# Tuning an antibody against a DUF1798 family protein

The target is a DUF1798 family protein from Bacillaceae: MEKHKLKELTEQLYKYNNEAHETFLNHRETGEKGDFFLEVKPFADQIKIICDEWEPLAVKWALQEKPKNLHPMQICNTAENIQMVSIRAFFPESSLKRFISHIQSIDFILRRMLEELDRE

The starting antibody Fv, with its heavy chain (HC) and light chain (LC) each numbered sequentially: VH: QVQLVQSGAEVKKPGASVKVSCKASGYNFTNAAYHWVRQAPGQGLEWIGYIRGNGGGAYYNQKFKNRVTMTRDTSTSTAYMELSRLRSEDTAVYYCARITLRKGPKPTRRVIWGQGTTLTVSS VL: DIQMTQSPSSLSASVGDRVTITCKASQSLTLGGYNFLNWYQQKPGKAPKLLIYAASNLGSGVPSRFSGSGSGTDFTLTISPVQAEDFATYYCQQTESYPRTFGAGTKLELK

A model of the two together, with the target as the first chain:
Amino acid sequence: MEKHKLKELTEQLYKYNNEAHETFLNHRETGEKGDFFLEVKPFADQIKIICDEWEPLAVKWALQEKPKNLHPMQICNTAENIQMVSIRAFFPESSLKRFISHIQSIDFILRRMLEELDRE
Amino acid sequence: QVQLVQSGAEVKKPGASVKVSCKASGYNFTNAAYHWVRQAPGQGLEWIGYIRGNGGGAYYNQKFKNRVTMTRDTSTSTAYMELSRLRSEDTAVYYCARITLRKGPKPTRRVIWGQGTTLTVSS
Amino acid sequence: DIQMTQSPSSLSASVGDRVTITCKASQSLTLGGYNFLNWYQQKPGKAPKLLIYAASNLGSGVPSRFSGSGSGTDFTLTISPVQAEDFATYYCQQTESYPRTFGAGTKLELK
Repeated sequence: MEKHKLKELTEQLYKYNNEAHETFLNHRETGEKGDFFLEVKPFADQIKIICDEWEPLAVKWALQEKPKNLHPMQICNTAENIQMVSIRAFFPESSLKRFISHIQSIDFILRRMLEELDRE
Repeated sequence: QVQLVQSGAEVKKPGASVKVSCKASGYNFTNAAYHWVRQAPGQGLEWIGYIRGNGGGAYYNQKFKNRVTMTRDTSTSTAYMELSRLRSEDTAVYYCARITLRKGPKPTRRVIWGQGTTLTVSS
Repeated sequence: DIQMTQSPSSLSASVGDRVTITCKASQSLTLGGYNFLNWYQQKPGKAPKLLIYAASNLGSGVPSRFSGSGSGTDFTLTISPVQAEDFATYYCQQTESYPRTFGAGTKLELK
């Protein structure tokens, strides 16, 4: 059932966005960078795998169900943004304001999707 | 146990340089960042910058305008802070520190400090 | 640089008292619901000790009589009840921007 799979993938991305957020705050405080091969790449690759399956399902759902204030462009931007933050989370010199803004935008869209998926 | 042990007190004349060491014992030197903070007599704390143990770079407080250089030696697990063109205003205690995350079901933060290195700059 | 203003510069208290120390930043330290503000305790001749991080979280091994609060530009450290070992100097520190900066300190003295 595509809607059940979409909900599962959306929940996974929601959890990963929170992990990226916590990862960044930890690196910001310590001043330590992530190891590219042991930490950064595995984290980013896992999120990319999920996004590659999630995005087409989410766009199809948005076009068919037309949920309030959830447009396909926002879904595409979310997929791009979560993949970007999954890398930037490991670098303490990343722009704090820009990073947090992306985390919040991703959180808003994913939370809204979960609310709409639960209504049905 | 993780400890940071610093080099001994230094007395320098204006215009000279000083190099303070901070030896880490225990674990994780190469993946860690080592912060440097100073405190002039009777005054507050001032952040100087940090260096990563694995050559991942350094970040300096611009107040020191190319007078500070941080280096490390992985074979001895030692971080260094060198301050050049010393002024009487550089008289202070210099601390190294490492910020760590204590893992567990309720993770917390901890700062491990060196004992401090007293620098006196006088003519 | 973000400037940190602490008040008072010193205060006297007795064991058992409740004390409050304030810290004001020259610009907001709150972003995304997170407060980039730490509190340190320092006794004479000793290195500082982390008390509070992210405005309100206790550092490792810090007793619950210490608490922190605030957001934006205004932050508060509270000690209740004050114990004999709490007579020290207290510093706030921001980590929102580089360079990281400290307040000038508040000395807590036995009355």

All structures and effects here come from a prediction model rather than measurement, and real binding may differ.

## Step 1: HC Arg98Asn + HC Ile99Asn

In CDR-H3 of the starting design, our first lead, HC Arg98 forms a salt bridge with target Glu32, and HC Ile99 rests against target Glu29 and Thr30. All told, the variant is predicted to bind far more weakly.

It cannot be placed reliably on the target. Two short, polar asparagines probably replace neither the charge nor the hydrophobic bulk, though either loss could dominate.

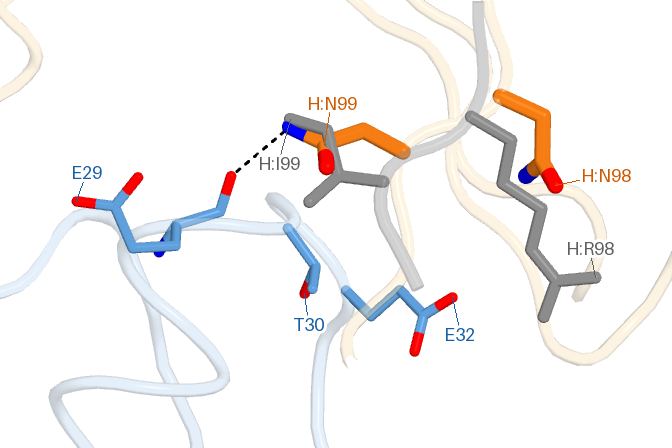
HC Arg98Asn + HC Ile99Asn, with old side chains in gray, new ones in orange, and target Glu29, Thr30 and Glu32 in blue. These views use one predicted model apiece and draw its polar contacts as dashes; a bond that most other predictions lack is treated as absent in the text.

## Step 2: HC Asn31Lys + HC Arg109Ala

HC Asn31 in CDR-H1 grazes target Glu32, while HC Arg109 in CDR-H3 lies against target Glu29 and pairs with its charge. One would expect this variant to bind about as tightly as the current lead, which stays.

HC Lys31 still only grazes Glu32, and HC Ala109 has no stable contact. The lost salt bridge may be dispensable because other antibody residues also hold Glu29.

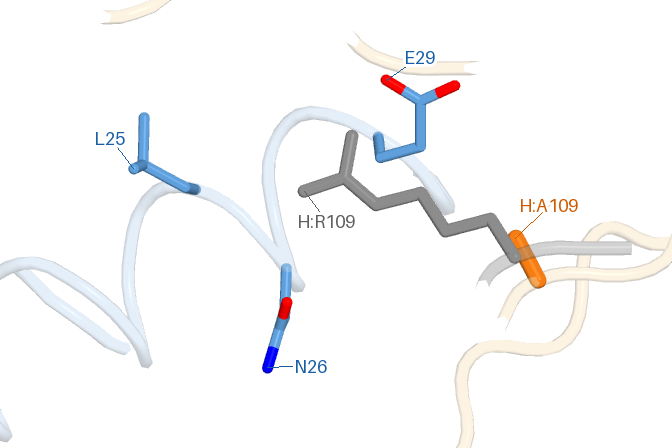
HC Arg109Ala beside target Leu25, Asn26 and Glu29.

## Step 3: HC Leu101Ile + LC Ser97Asp

HC Leu101 in CDR-H3 sits against target Asn26, and LC Ser97 in CDR-L3 brushes target Arg28. Swap in this pair and the antibody ends up a stronger predicted binder, so both substitutions carry forward.

HC Ile101 touches target Thr30 as well as Asn26, suggesting that branching nearer the backbone fits this helix better. LC Asp97 remains peripheral, although its negative charge may complement Arg28.

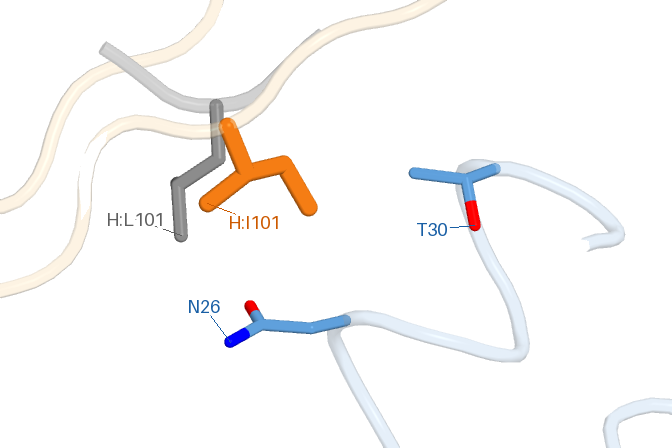
HC Leu101Ile with target Asn26 and Thr30.

## Step 4: LC Tyr34Val + LC Asn38Tyr

In CDR-L1, LC Tyr34 leans on target Leu25, and LC Asn38 just reaches target Glu29. All told, the modelled variant binds more weakly than the current lead.

The smaller LC Val34 nearly loses Leu25. LC Tyr38 contacts and hydrogen bonds to Glu29, but LC Thr95 gives up its own bond there. Trading one hydrogen bond for another probably cannot repay the lost hydrophobic contact.

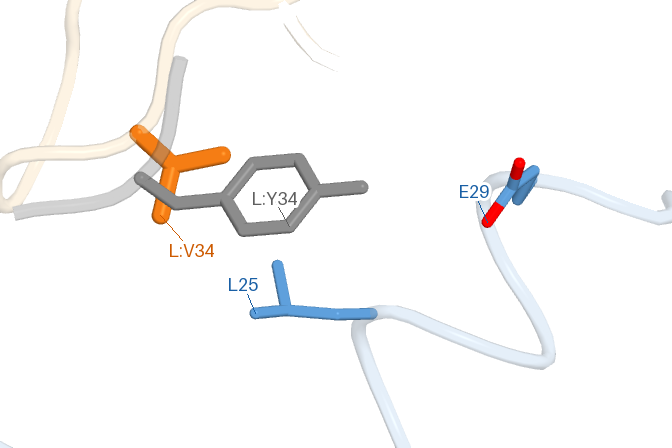
LC Tyr34Val near target Leu25 and Glu29.

## Step 5: HC Tyr50Val + HC Arg52Lys

In CDR-H2, HC Tyr50 covers target Gly31 and hydrogen bonds to target Glu93. HC Arg52 bonds to the Gly31 backbone, forms a salt bridge with Glu93, and lies against target Lys33 despite their like charges. One would expect this variant to bind far more weakly than the current lead.

No dependable binding geometry emerges. Valine lacks tyrosine's ring and hydroxyl, and lysine keeps the charge without arginine's broad fan of hydrogen bond donors, so this network likely unravels.

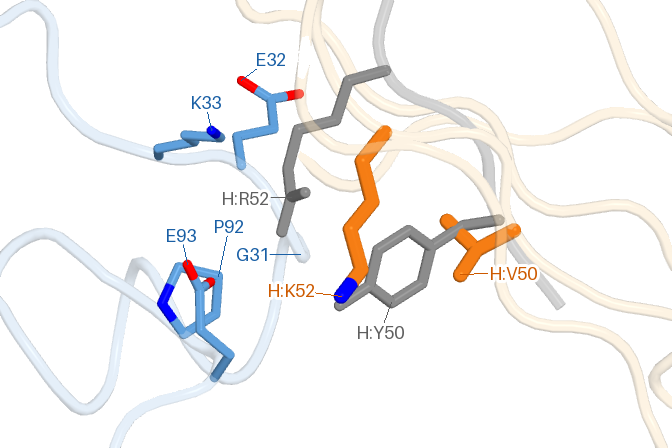
HC Tyr50Val + HC Arg52Lys with target Gly31, Glu32, Lys33, Pro92 and Glu93.

## Step 6: HC Gly56Lys + HC Arg109Lys

HC Gly56 in CDR-H2 skims target Lys33, and HC Arg109 rests on target Glu29 in a salt bridge. Swap in two lysines and the antibody is predicted to end up a weaker binder than the current lead.

HC Lys109 keeps the bridge with less packing, and HC Lys56 finds no lasting partner. Since alanine at HC 109 appears tolerated in step 2, suspicion falls on HC Lys56, which may repel Lys33 or strain a loop that needs glycine's flexibility.

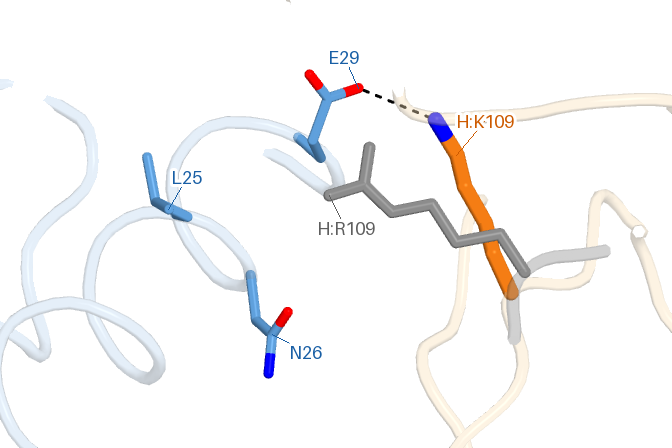
HC Arg109Lys beside target Leu25, Asn26 and Glu29.

## Step 7: HC Arg98Ser + LC Thr95Met

HC Arg98 pairs with target Glu32, while LC Thr95 in CDR-L3 touches and hydrogen bonds to target Glu29. All told, computed binding is far weaker than for the current lead.

HC Ser98 loses touch with the target, and LC Met95 merely brushes target Arg28. HC Ile101 gains contact with Glu29, but removing partners from two acidic side chains likely costs much more.

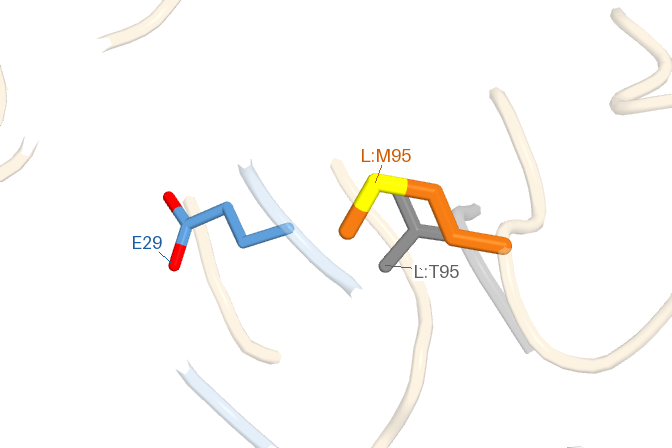
LC Thr95Met with target Glu29.

## Step 8: HC Ile99His + LC Tyr34Ile

HC Ile99 lies over target Glu29 and Thr30, and LC Tyr34 over target Leu25. Compared with the current lead, one would expect this variant to bind far more weakly.

The modelled complex is too uncertain to show new contacts. Histidine is flatter and more polar than isoleucine, and isoleucine is shorter than tyrosine, so either substitution could spoil the fit along the helix.

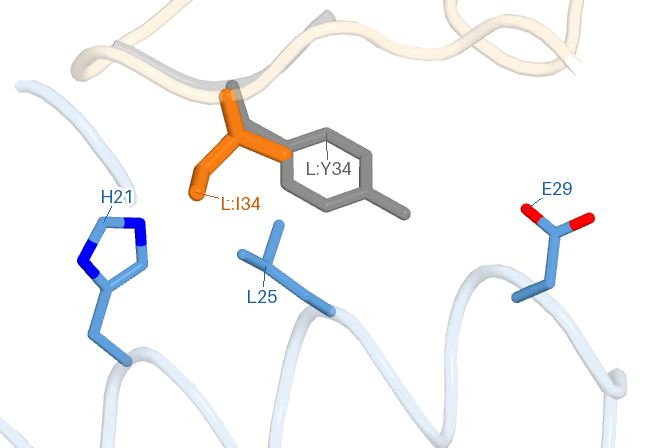
LC Tyr34Ile near target His21, Leu25 and Glu29.

## Step 9: HC Asn31Lys + LC Glu96Tyr

HC Asn31 lightly touches target Glu32. In CDR-L3, LC Glu96 contacts target Leu96 and makes a backbone hydrogen bond to target Arg28. Swap in these two and the antibody ends up a stronger binder in the model, becoming the current lead.

HC Lys31 now forms a salt bridge with target Glu39. LC Tyr96 keeps both contacts, and its ring plausibly suits leucine better than a carboxylate does. Meanwhile, LC Thr95 loses its bond to target Glu29, and LC Tyr98 eases off Arg28. The same lysine makes no bridge in step 2, so credit remains uncertain.

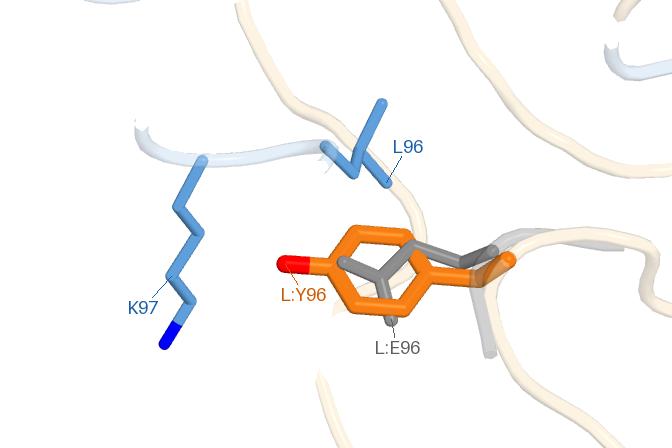
LC Glu96Tyr beside target Leu96 and Lys97.

## Step 10: HC His35Tyr + HC Tyr50Ser

HC His35 in CDR-H1 hydrogen bonds to the backbone of target Thr30, and HC Tyr50 covers target Gly31. All told, the variant is expected to bind far more weakly than the current lead.

The model settles on no convincing arrangement. Tyrosine may be too large for the histidine's place, while serine would leave Gly31 less covered.

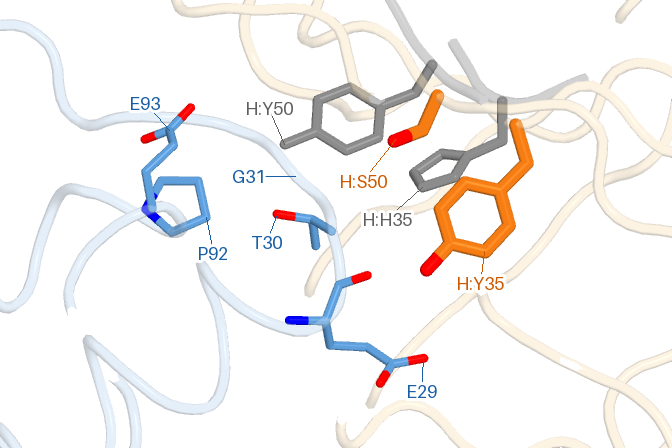
HC His35Tyr + HC Tyr50Ser, overlaid on the earlier design's pose, with target Glu29, Thr30, Gly31, Pro92 and Glu93.

## Step 11: HC Ile99Arg + LC Leu31Asn

HC Ile99 contacts target Glu29 and Thr30, while LC Leu31 in CDR-L1 nestles among target Leu96, Lys97 and Ile100. One would expect far weaker binding from this variant than from the current lead.

Its position on the target is unresolved. Arginine could in principle pair with Glu29 but may not fit here, and asparagine is probably a poor match for the hydrophobic patch.

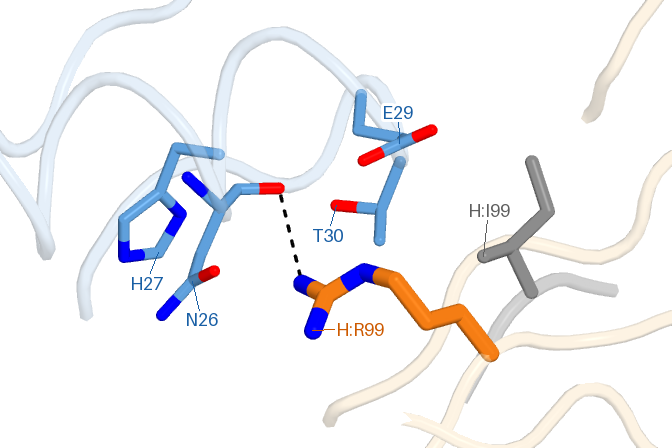
HC Ile99Arg with target Asn26, His27, Glu29 and Thr30.

## Step 12: LC Gly32Met + LC Tyr34Met

In CDR-L1, LC Gly32 skims target His21, Ile100 and Gln104, and LC Tyr34 rests on target Leu25. Swap in two methionines and the antibody ends up a far weaker predicted binder than the current lead.

Yet LC Met32 presses against Ile100 and Gln104, and LC Met34 against His21, Leu25 and Ile100. These added contacts do not explain the result. The loop's shape may depend on the glycine or the aromatic ring.

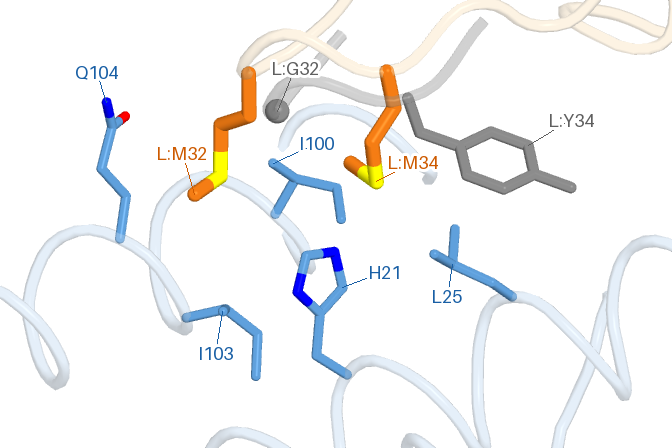
LC Gly32Met + LC Tyr34Met among target His21, Leu25, Ile100, Ile103 and Gln104.

## Step 13: HC Gly57Ser + LC Asn35Lys

Neither HC Gly57 in CDR-H2 nor LC Asn35 in CDR-L1 consistently touches the target. All told, predicted binding is essentially unchanged, and the current lead stays.

The new residues make no lasting contact either, which probably explains the tolerance. LC Arg100 loses its bond to the target Glu29 backbone and nears the like-charged target Arg28, without evident cost.

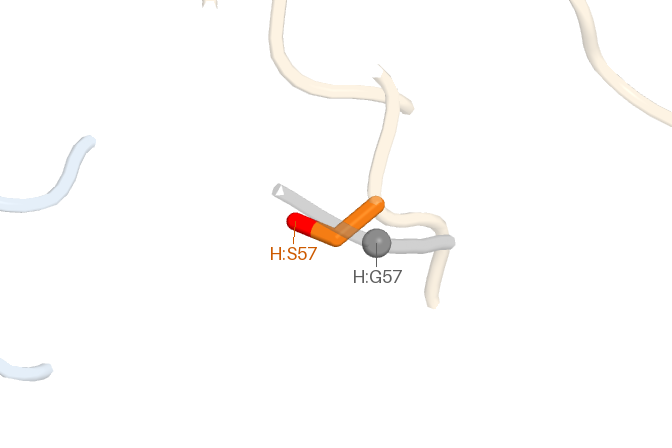
HC Gly57Ser, with no target residue close enough to draw.

## Step 14: HC Asn54Ser + HC Gly55Asp

In CDR-H2, HC Asn54 grazes target Lys33, and HC Gly55 has no regular partner. One would expect this variant to bind far more tightly than the current lead, which it replaces.

HC Ser54 has no stable contact, but HC Asp55 lies against Lys33 and forms a salt bridge. HC Arg52 also gains packing against target Gly31 and Glu32. Pairing the lysine with an acid is the likeliest explanation, though the serine may help shape the loop.

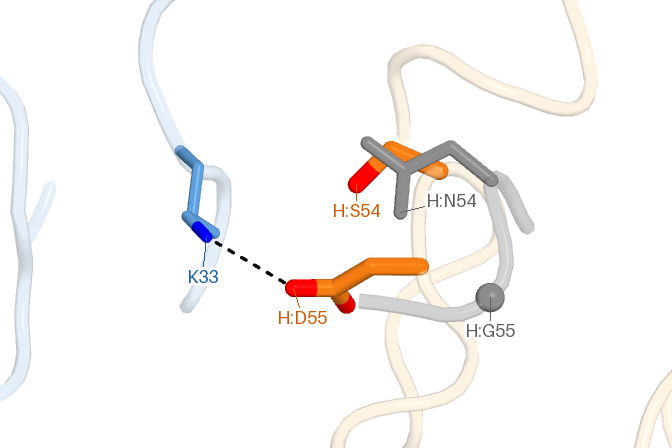
HC Asn54Ser + HC Gly55Asp beside target Lys33.

## Step 15: LC Tyr98Arg + LC Arg100Lys

In CDR-L3, LC Tyr98 brushes target Arg28, and LC Arg100 hydrogen bonds to the backbones of target Arg28 and Glu29. Swap in this pair and the modelled antibody binds much like the current lead, which is kept.

LC Lys100 retains only the Glu29 bond. LC Arg98 bonds to the backbone of target Pro92 but brings positive charge near Arg28, while LC Thr95 gains a backbone bond to Arg28. Gains and losses seem to cancel.

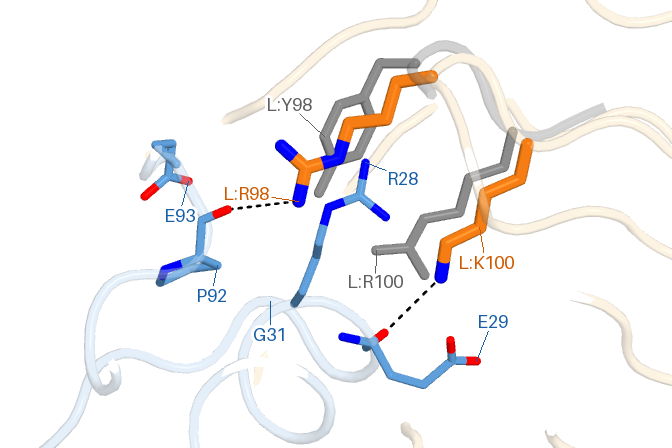
LC Tyr98Arg + LC Arg100Lys with target Arg28, Glu29, Gly31, Pro92 and Glu93.

## The best design and what this target wants

The step 14 variant ranks best, with a confidently modelled interface and far stronger predicted binding than the start. It carries HC Asn31Lys + HC Asn54Ser + HC Gly55Asp + HC Leu101Ile + LC Glu96Tyr + LC Ser97Asp.

Its sequence: VH: QVQLVQSGAEVKKPGASVKVSCKASGYNFTKAAYHWVRQAPGQGLEWIGYIRGSDGGAYYNQKFKNRVTMTRDTSTSTAYMELSRLRSEDTAVYYCARITIRKGPKPTRRVIWGQGTTLTVSS VL: DIQMTQSPSSLSASVGDRVTITCKASQSLTLGGYNFLNWYQQKPGKAPKLLIYAASNLGSGVPSRFSGSGSGTDFTLTISPVQAEDFATYYCQQTYDYPRTFGAGTKLELK

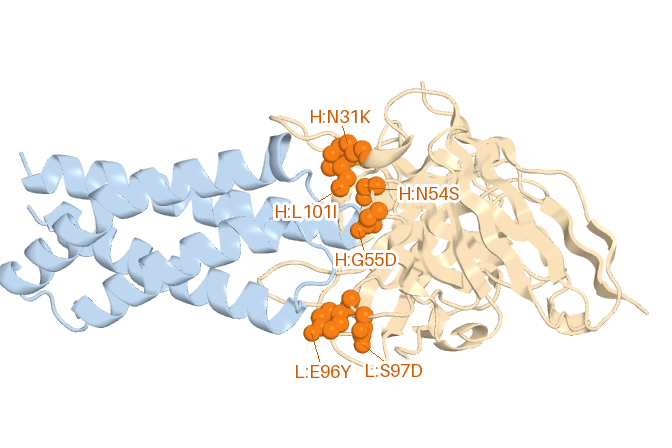
The whole final complex, with the target in pale blue, the antibody in pale orange, and side chains that differ from the start as orange spheres.

Around target residues 28 to 33, the predictions favor well-placed polar partners: HC His35, HC Tyr50, HC Arg52 and LC Thr95, plus an acid at HC 55 facing target Lys33. They also favor keeping HC Arg98, although its salt bridge is absent from the final model. Lysine at HC 31 can reach target Glu39.

Against the helices, they favor branched hydrophobic residues at HC 99, HC 101 and LC 31, and tyrosines at LC 34 and LC 96 facing target Leu25 and Leu96. HC 57, HC 109, LC 35, LC 98 and LC 100 appear more forgiving.

Because substitutions come in pairs, individual assignments remain inferences. Still, the predictions argue against polar replacements at HC 99 or LC 31, lysine at HC 56, bulk at LC 32, and removing the rings at HC 50 or LC 34.